# Fitting a minibinder to a YwqK family antitoxin

The target, a YwqK family antitoxin from a Verrucomicrobiales bacterium: MGFNYYLLLSVLWQAFLFECSSPAESEINSDNQSKLRTNLKNLDIIGDGPDLENPIFVKKNTQTPVSLKVFENYKSGQKKAIGSLKNGKHQGSWFYWYESGEKKCDINFLNGNRHGVWIFWHKNGERKYIGKYSNGKMDGHWIYWHENGNKRFEGSFKEGKMSNGKYWNSKGETVNSLKEAK

The starting design, a 64-residue minibinder: MSETKKKARRYAEFLQKLQDLIENVDEGAEPELDILLILLDYFQKQFERTVAEVKEEEEEEEEE

Co-folded model of the target and the binder:
Amino acid sequence: MGFNYYLLLSVLWQAFLFECSSPAESEINSDNQSKLRTNLKNLDIIGDGPDLENPIFVKKNTQTPVSLKVFENYKSGQKKAIGSLKNGKHQGSWFYWYESGEKKCDINFLNGNRHGVWIFWHKNGERKYIGKYSNGKMDGHWIYWHENGNKRFEGSFKEGKMSNGKYWNSKGETVNSLKEAK
Amino acid sequence: MSETKKKARRYAEFLQKLQDLIENVDEGAEPELDILLILLDYFQKQFERTVAEVKEEEEEEEEE
């Protein structure tokens, strides 16, 4: 019961994440998004936020927080990030790419705090991490993978602390820690 | 202190906070490290750009 239940939730969760990170919607909007979005480099920051991901983004040369759709490019001009700010804080879905053009992560924020489902990929396109954040901390089921696509870690976090886990090296052999999971 | 110097100071302060967080990431919380490094890269570039602006402003004042 519990073993199959966790496996089923993992599969459904991954399918959900795959649908939410559809590249077709991003591609359709990418050229227009750069013209409709504010470049992050043209914003300033103010103040000490209560948490470390919480500097407040403001209009350049002001102290006025912004609510804008934003982007960042690599020096090469390749897309690096797109997302949104609300009252100067990271809000909603954020998408990042490697300079080679491969997707790097699809992540979520609520009022500047890490929130919701987070998915990362290795540069070679294999999955890297899948899990969620609640109130800025890792929470619930998390899966990590090696660059070869083999599972590296599967376990749970509560309030940012690992509460249990299984670990595998890149050959798929069970090990006792992430240090050994090479 | 010029407003541009104040901006550079704000970026430096935030970078120090990010570096402290990175050094204290719990073992096994590898996704934490990855996002902190993404933020560090952005703010490091903003700091460098802002410092360059300070130098340009100081050179212009010396020429006058």

The site is a stretch of the target's strands rich in aromatic residues, including Tyr96, Trp118, Phe120, Tyr129, Trp142 and Tyr144, with charged groups such as Lys80, Arg114 and Lys128 nearby. The binder's second helix lay along this surface, while its first helix met an adjoining segment running from the target's Asp44 to Pro55.

Nothing here was measured: every structure and every outcome is a computed prediction.

## 1. L39F

The binder's Leu39, in the second helix, rested against the target's Glu53. With phenylalanine in its place, the candidate scored level with the starting design and was not kept. The ring reached the target's Phe109, a more natural partner for a nonpolar group, but the binder's Tyr42 lost touch with the target's Glu72. The changes may have offset each other.

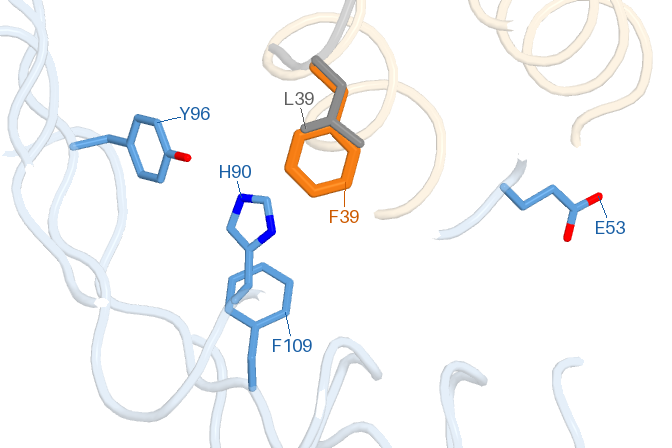
L39F near the target's Glu53 and Phe109, with the old side chain in gray, the new one in orange and target residues in blue. The close-ups each come from a single predicted structure, whose polar contacts are dashed; a bond that most other predictions lack is treated as absent in the text.

## 2. E32D

Near the start of the second helix, the binder's Glu32 formed a salt bridge with the target's Arg114 and touched Tyr133 and Met138. Shortening it to aspartate left the ranking about the same, so glutamate stayed. Asp32 kept the salt bridge and hydrogen-bonded to Tyr133, suggesting that either acid could do the job.

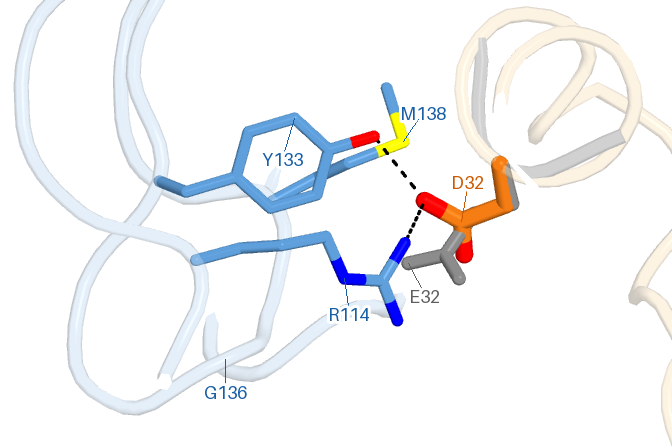
E32D with the target's Arg114, Tyr133 and Met138.

## 3. I35L

The binder's Ile35, a turn further along, sat on the target's Trp118. The leucine candidate was neither superior nor inferior by the score and was set aside. Leu35 still met Trp118 and also touched Arg114, but rearranging a side chain of the same size apparently added little.

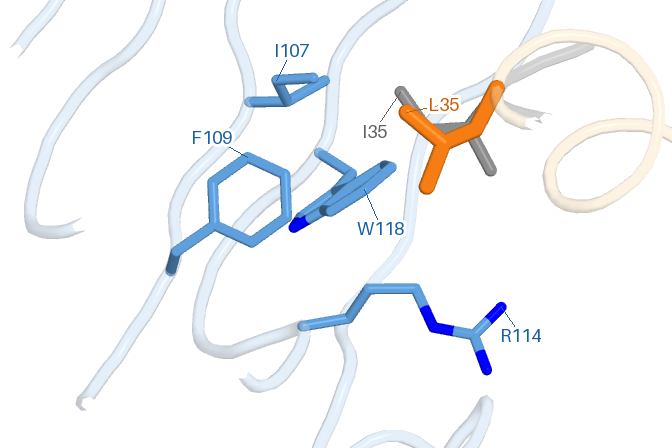
I35L among the target's Ile107, Phe109, Arg114 and Trp118.

## 4. E53V

Late in the second helix, the binder's Glu53 only grazed the target's Lys60. Replacing it with valine produced a tie, and the starting design remained in place. Val53 had no lasting contact with the target, and there had probably been little to lose.

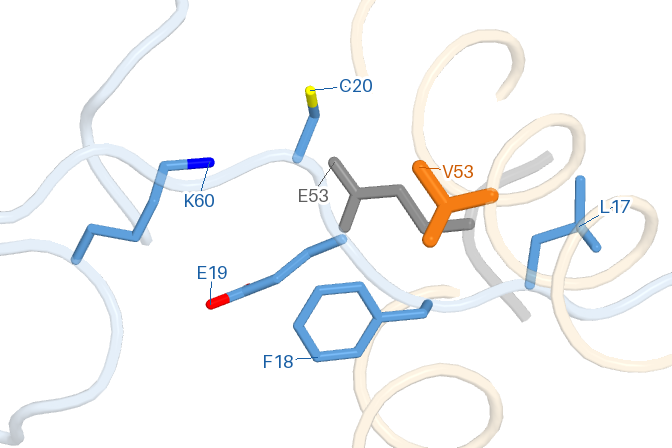
E53V with the target's Lys60 and residues Leu17 to Cys20.

## 5. I35F

This replacement put an aromatic ring in place of the binder's Ile35, whose partner was the target's Trp118. The candidate ranked better and became the best design so far.

Phe35 kept Trp118 and extended to the target's Ile107, Phe109 and Arg114. The likely explanation is that a broad, flat ring covered this largely hydrophobic patch more fully than isoleucine or leucine could. A hydrogen bond also appeared between the binder's Asp34 and the target's Tyr129, but it had turned up in tied candidates too, so it seems unlikely to explain the gain.

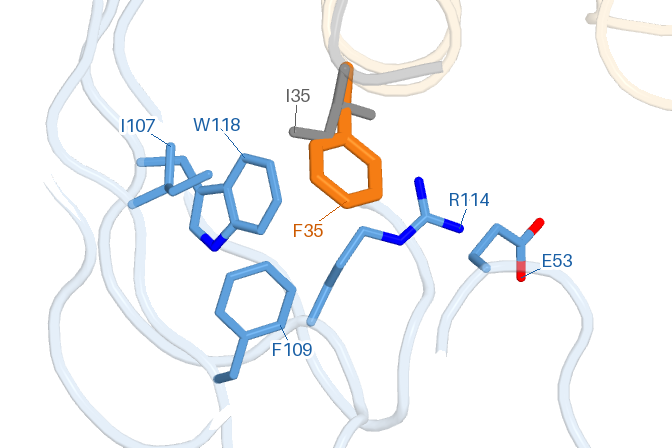
I35F with the target's Ile107, Phe109, Arg114 and Trp118.

## 6. R10T, I22W, P31M and E32T

In the binder's first helix, Arg10 hydrogen-bonded to the backbone of the target's Ile45 and touched Ile46, while Ile22 had no regular partner on the target. In the second, Pro31 nestled against the target's Tyr129, Met138, Trp142 and Tyr144, and Glu32 engaged Arg114 and Tyr133. With all four replaced, the candidate scored far below the best design so far and was dropped.

The binder shifted. Thr10 only brushed the target, Trp22 found no partner, and Thr32 held Arg114 by a hydrogen bond instead of a salt bridge. Met31 reached Trp118, Phe120 and Tyr133 but left Met138 and Tyr144. The binder's Lys7 and Tyr11 also lost contacts. Disturbing both helices at once may have been costly, though no single replacement can be blamed.

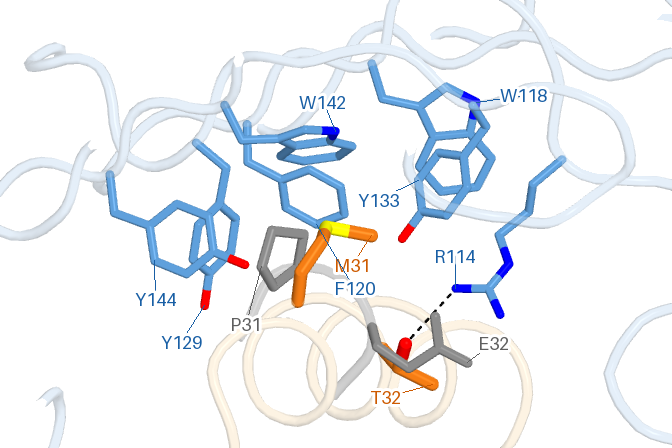
P31M and E32T with the target's Arg114, Trp118, Tyr129, Trp142 and Tyr144.

## 7. E32Y

The binder's Glu32 paired with the target's Arg114 and hydrogen-bonded to Tyr133, but also lay near the like charge of the target's Glu53. Tyrosine here ranked on a par with the best design so far and was not adopted. In a shifted pose, Tyr32 leaned on Arg114 and hydrogen-bonded to the target's Glu53. Relief from repulsion may have balanced the loss of the salt bridge.

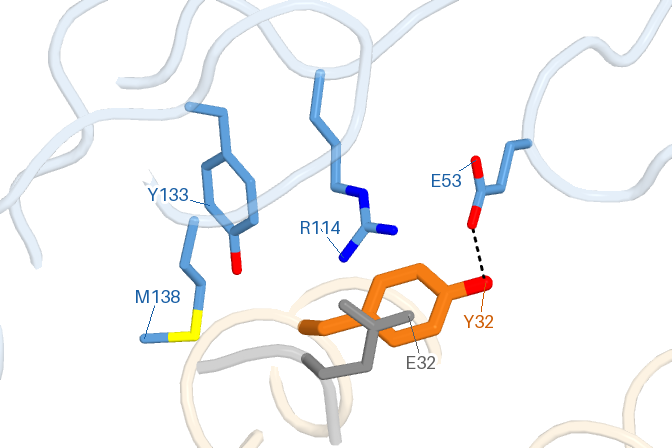
E32Y beside the target's Glu53, Arg114 and Tyr133.

## 8. F43Y

The binder's Phe43, in the second helix, lay against the target's Ile45, Pro55 and Phe57. Adding a hydroxyl made no real difference to the score, and phenylalanine stayed. Tyr43 kept Ile45 and met Leu52, hydrogen-bonding to its backbone, but gave up Pro55 and Phe57. This looks like an even trade.

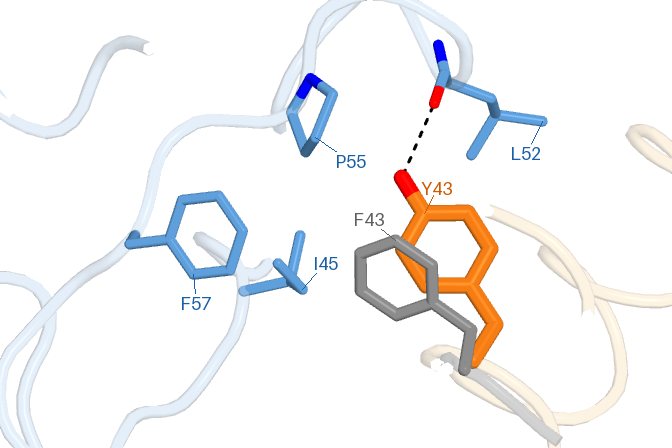
F43Y with the target's Ile45, Leu52, Pro55 and Phe57.

## 9. Q44M

The binder's neighbouring Gln44 made no consistent contact with the target. A methionine candidate scored about the same as the best design so far and was passed over. The pose moved, and Met44 touched the target's Leu12, outside the main site. Any benefit may have been cancelled by lost polar contacts, including the salt bridge from the binder's Lys17 to the target's Asp48.

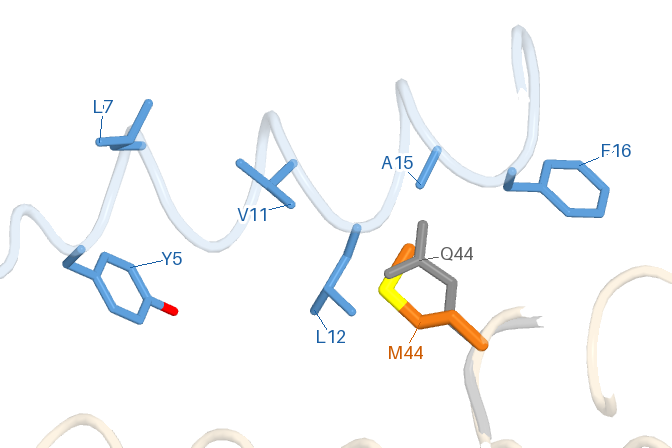
Q44M near the target's Val11, Leu12, Ala15 and Phe16.

## 10. F14D, A29D, E30S and E32Y

The binder's Phe14, in the first helix, touched the target's Ile45 and Pro55, and Ala29, in the connecting loop, skimmed Met138, Tyr144 and Phe157. The binder's Glu30 lay on the target's Tyr129 and Tyr144 and paired with Arg152, while Glu32 engaged Arg114 and Tyr133 close to the target's Glu53. The combined candidate was superior by the score, and all four replacements were carried forward.

The binder settled into a new pose. Asp29 took over the salt bridge to Arg114 and the hydrogen bond to Tyr133, while Tyr32 lay against Arg114 and bonded to Tyr133 through its own backbone. Ser30 kept both tyrosine contacts without the Arg152 bridge. Asp14 hydrogen-bonded to the backbone of the target's Gly47, and the binder's Tyr11 gained hydrogen bonds to the target's Asp44 and Ile45.

Moving the acid from position 32 to 29 plausibly preserved the attraction to Arg114 while avoiding the target's Glu53. Still, E32Y alone had only tied, and the others were not tried separately, so the credit belongs to the group.

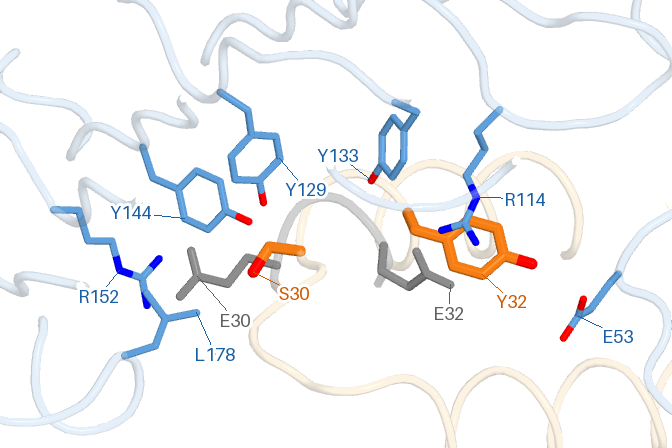
E30S and E32Y with the target's Arg114, Tyr129, Tyr133, Tyr144 and Arg152.

## 11. K17R

The binder's Lys17, in the first helix, now rested on the target's Leu52. Arginine ranked no better and no worse, so lysine remained. Arg17 kept Leu52 and added a hydrogen bond to the backbone of the target's Gly49. Such bonds may gain little where water can supply them too.

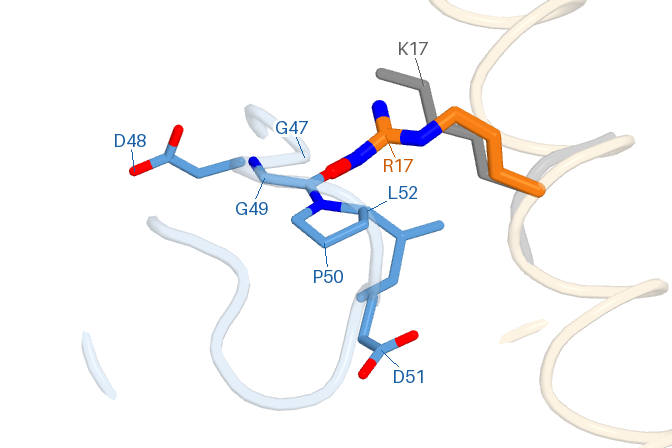
K17R along the target's loop from Gly47 to Leu52.

## 12. F43Y

In the new pose, the binder's Phe43 touched the target's Ile45, Leu52 and Pro55. The tyrosine candidate again scored level with the best design so far and was not kept. Tyr43 retained only Ile45, and the binder's Asp14 lost its bond to the target's Gly47. The contacts do not explain why these losses cost so little.

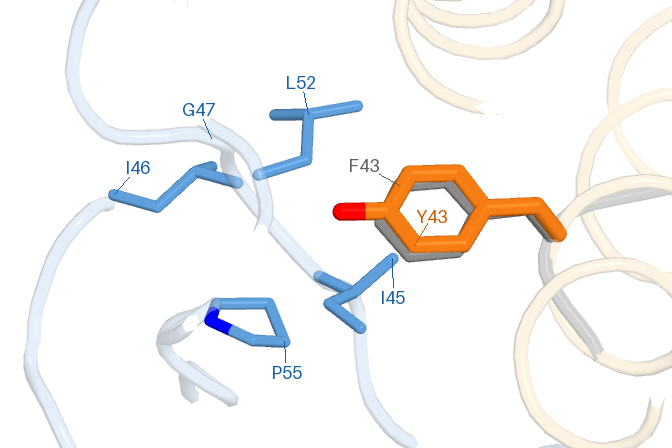
F43Y with the target's Ile45, Gly47, Leu52 and Pro55.

## 13. E53K

By now the binder's Glu53 formed a salt bridge with the target's Lys60. Reversing its charge left the ranking essentially unchanged, and glutamate was retained. Lys53, like valine earlier, had no stable partner, which suggests that this outlying salt bridge contributed little.

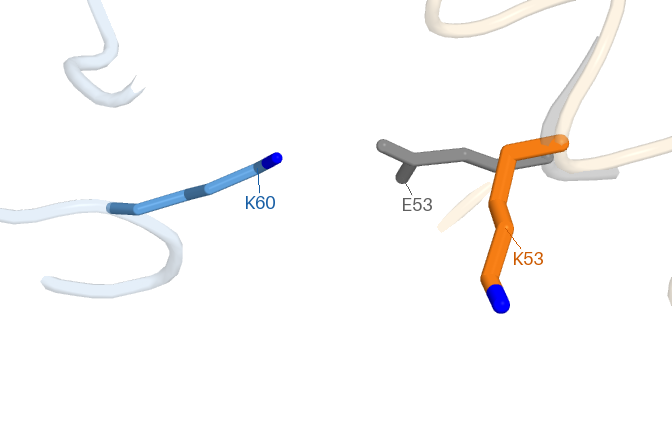
E53K and the target's Lys60.

## 14. P31Y

At the head of the second helix, the binder's Pro31 fitted against the target's Phe120, Tyr129, Trp142 and Tyr144. With tyrosine as the sole replacement, the candidate was far inferior by the score and was discarded.

Tyr31 still met most of those rings, touched Met138 and made a backbone hydrogen bond to Tyr129. But it left Phe120, and the distant first helix lost hydrogen bonds from Tyr11 and Asp14. Proline is compact and rigid and suits the first turn of a helix, so a larger residue with a freer backbone probably upset the binder's seating. The same could apply to methionine in candidate 6.

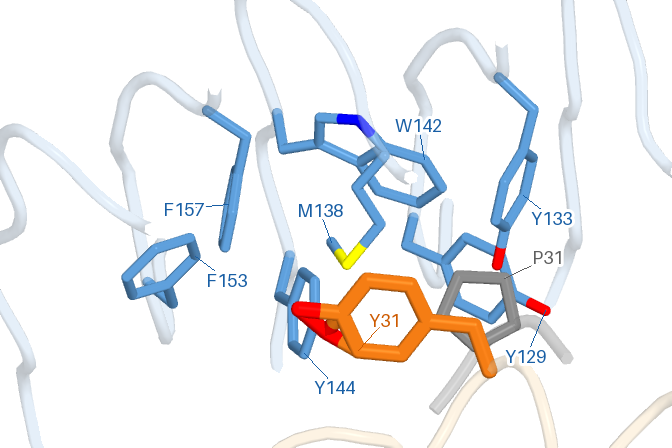
P31Y among the target's Tyr129, Met138, Trp142 and Tyr144.

## 15. K7A, L18F, Y32L and L39F

In the first helix, the binder's Lys7 formed a salt bridge with the target's Asp44 and a hydrogen bond to Asn61, and Leu18 touched Leu52. In the second, Tyr32 met the target's Arg114 and Tyr133, and Leu39 lay on Pro55. Together these replacements ranked worse than the best design so far, and none was kept.

Phe18 and Leu32 preserved their predecessors' contacts, and Phe39 added the target's Ile45 and Phe57. However, Ala7 no longer reached the target, and the binder's Asp29 and Asp14 lost their links to Arg114 and Gly47. Extra hydrophobic contact apparently failed to make up for these polar losses, although the individual effects cannot be separated.

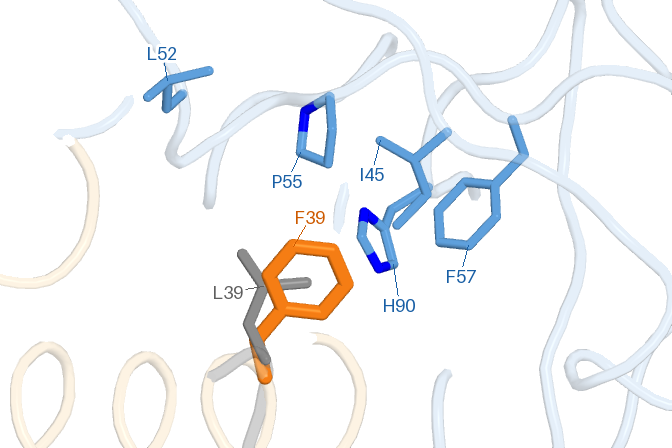
L39F with the target's Ile45, Leu52, Pro55 and Phe57.

## The best design

Candidate 10 was the best overall. It carried F14D, A29D, E30S, E32Y and I35F, ranked better than the starting design, and had a confidently predicted interface.

Its sequence: MSETKKKARRYAEDLQKLQDLIENVDEGDSPYLDFLLILLDYFQKQFERTVAEVKEEEEEEEEE

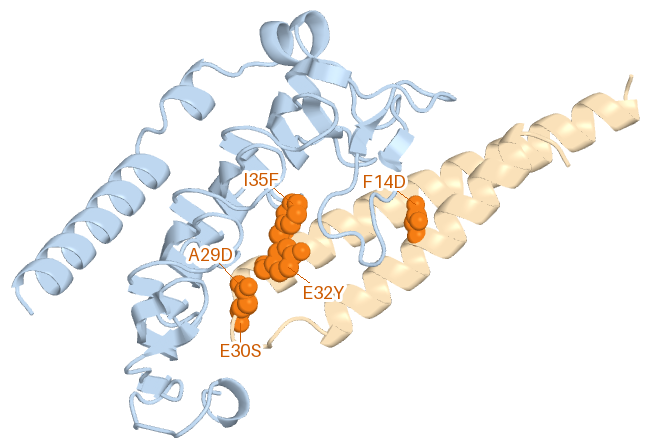
The whole final complex, with the target in pale blue, the binder in pale orange and side chains that differ from the start as orange spheres.

## What this target wants from a binder

The predictions most clearly favor two features of the binder's second helix: a compact proline at position 31 against the target's Phe120, Tyr129, Trp142 and Tyr144, and a phenylalanine at 35 over Ile107, Phe109 and Trp118. They also favor, as a set, aspartates at 14 and 29, serine at 30 and tyrosine at 32, which placed an acid by the target's Arg114 and added hydrogen bonds along the first helix.

Other modelled contacts were never tested alone. The binder's Lys7 and Tyr11 held the target's Asp44, its Asp34 and Asp41 paired with Lys128 and Lys80, and its Ile38 and Tyr42 covered Tyr96 and Phe57, respectively. Binder positions 17, 39, 43, 44 and 53 tolerated the single replacements tried without gaining from them.

Above all, the predictions argue against a bulky residue in place of the binder's Pro31 and, less firmly, against giving up the polar contacts of Lys7 and Asp29 for more hydrophobic surface.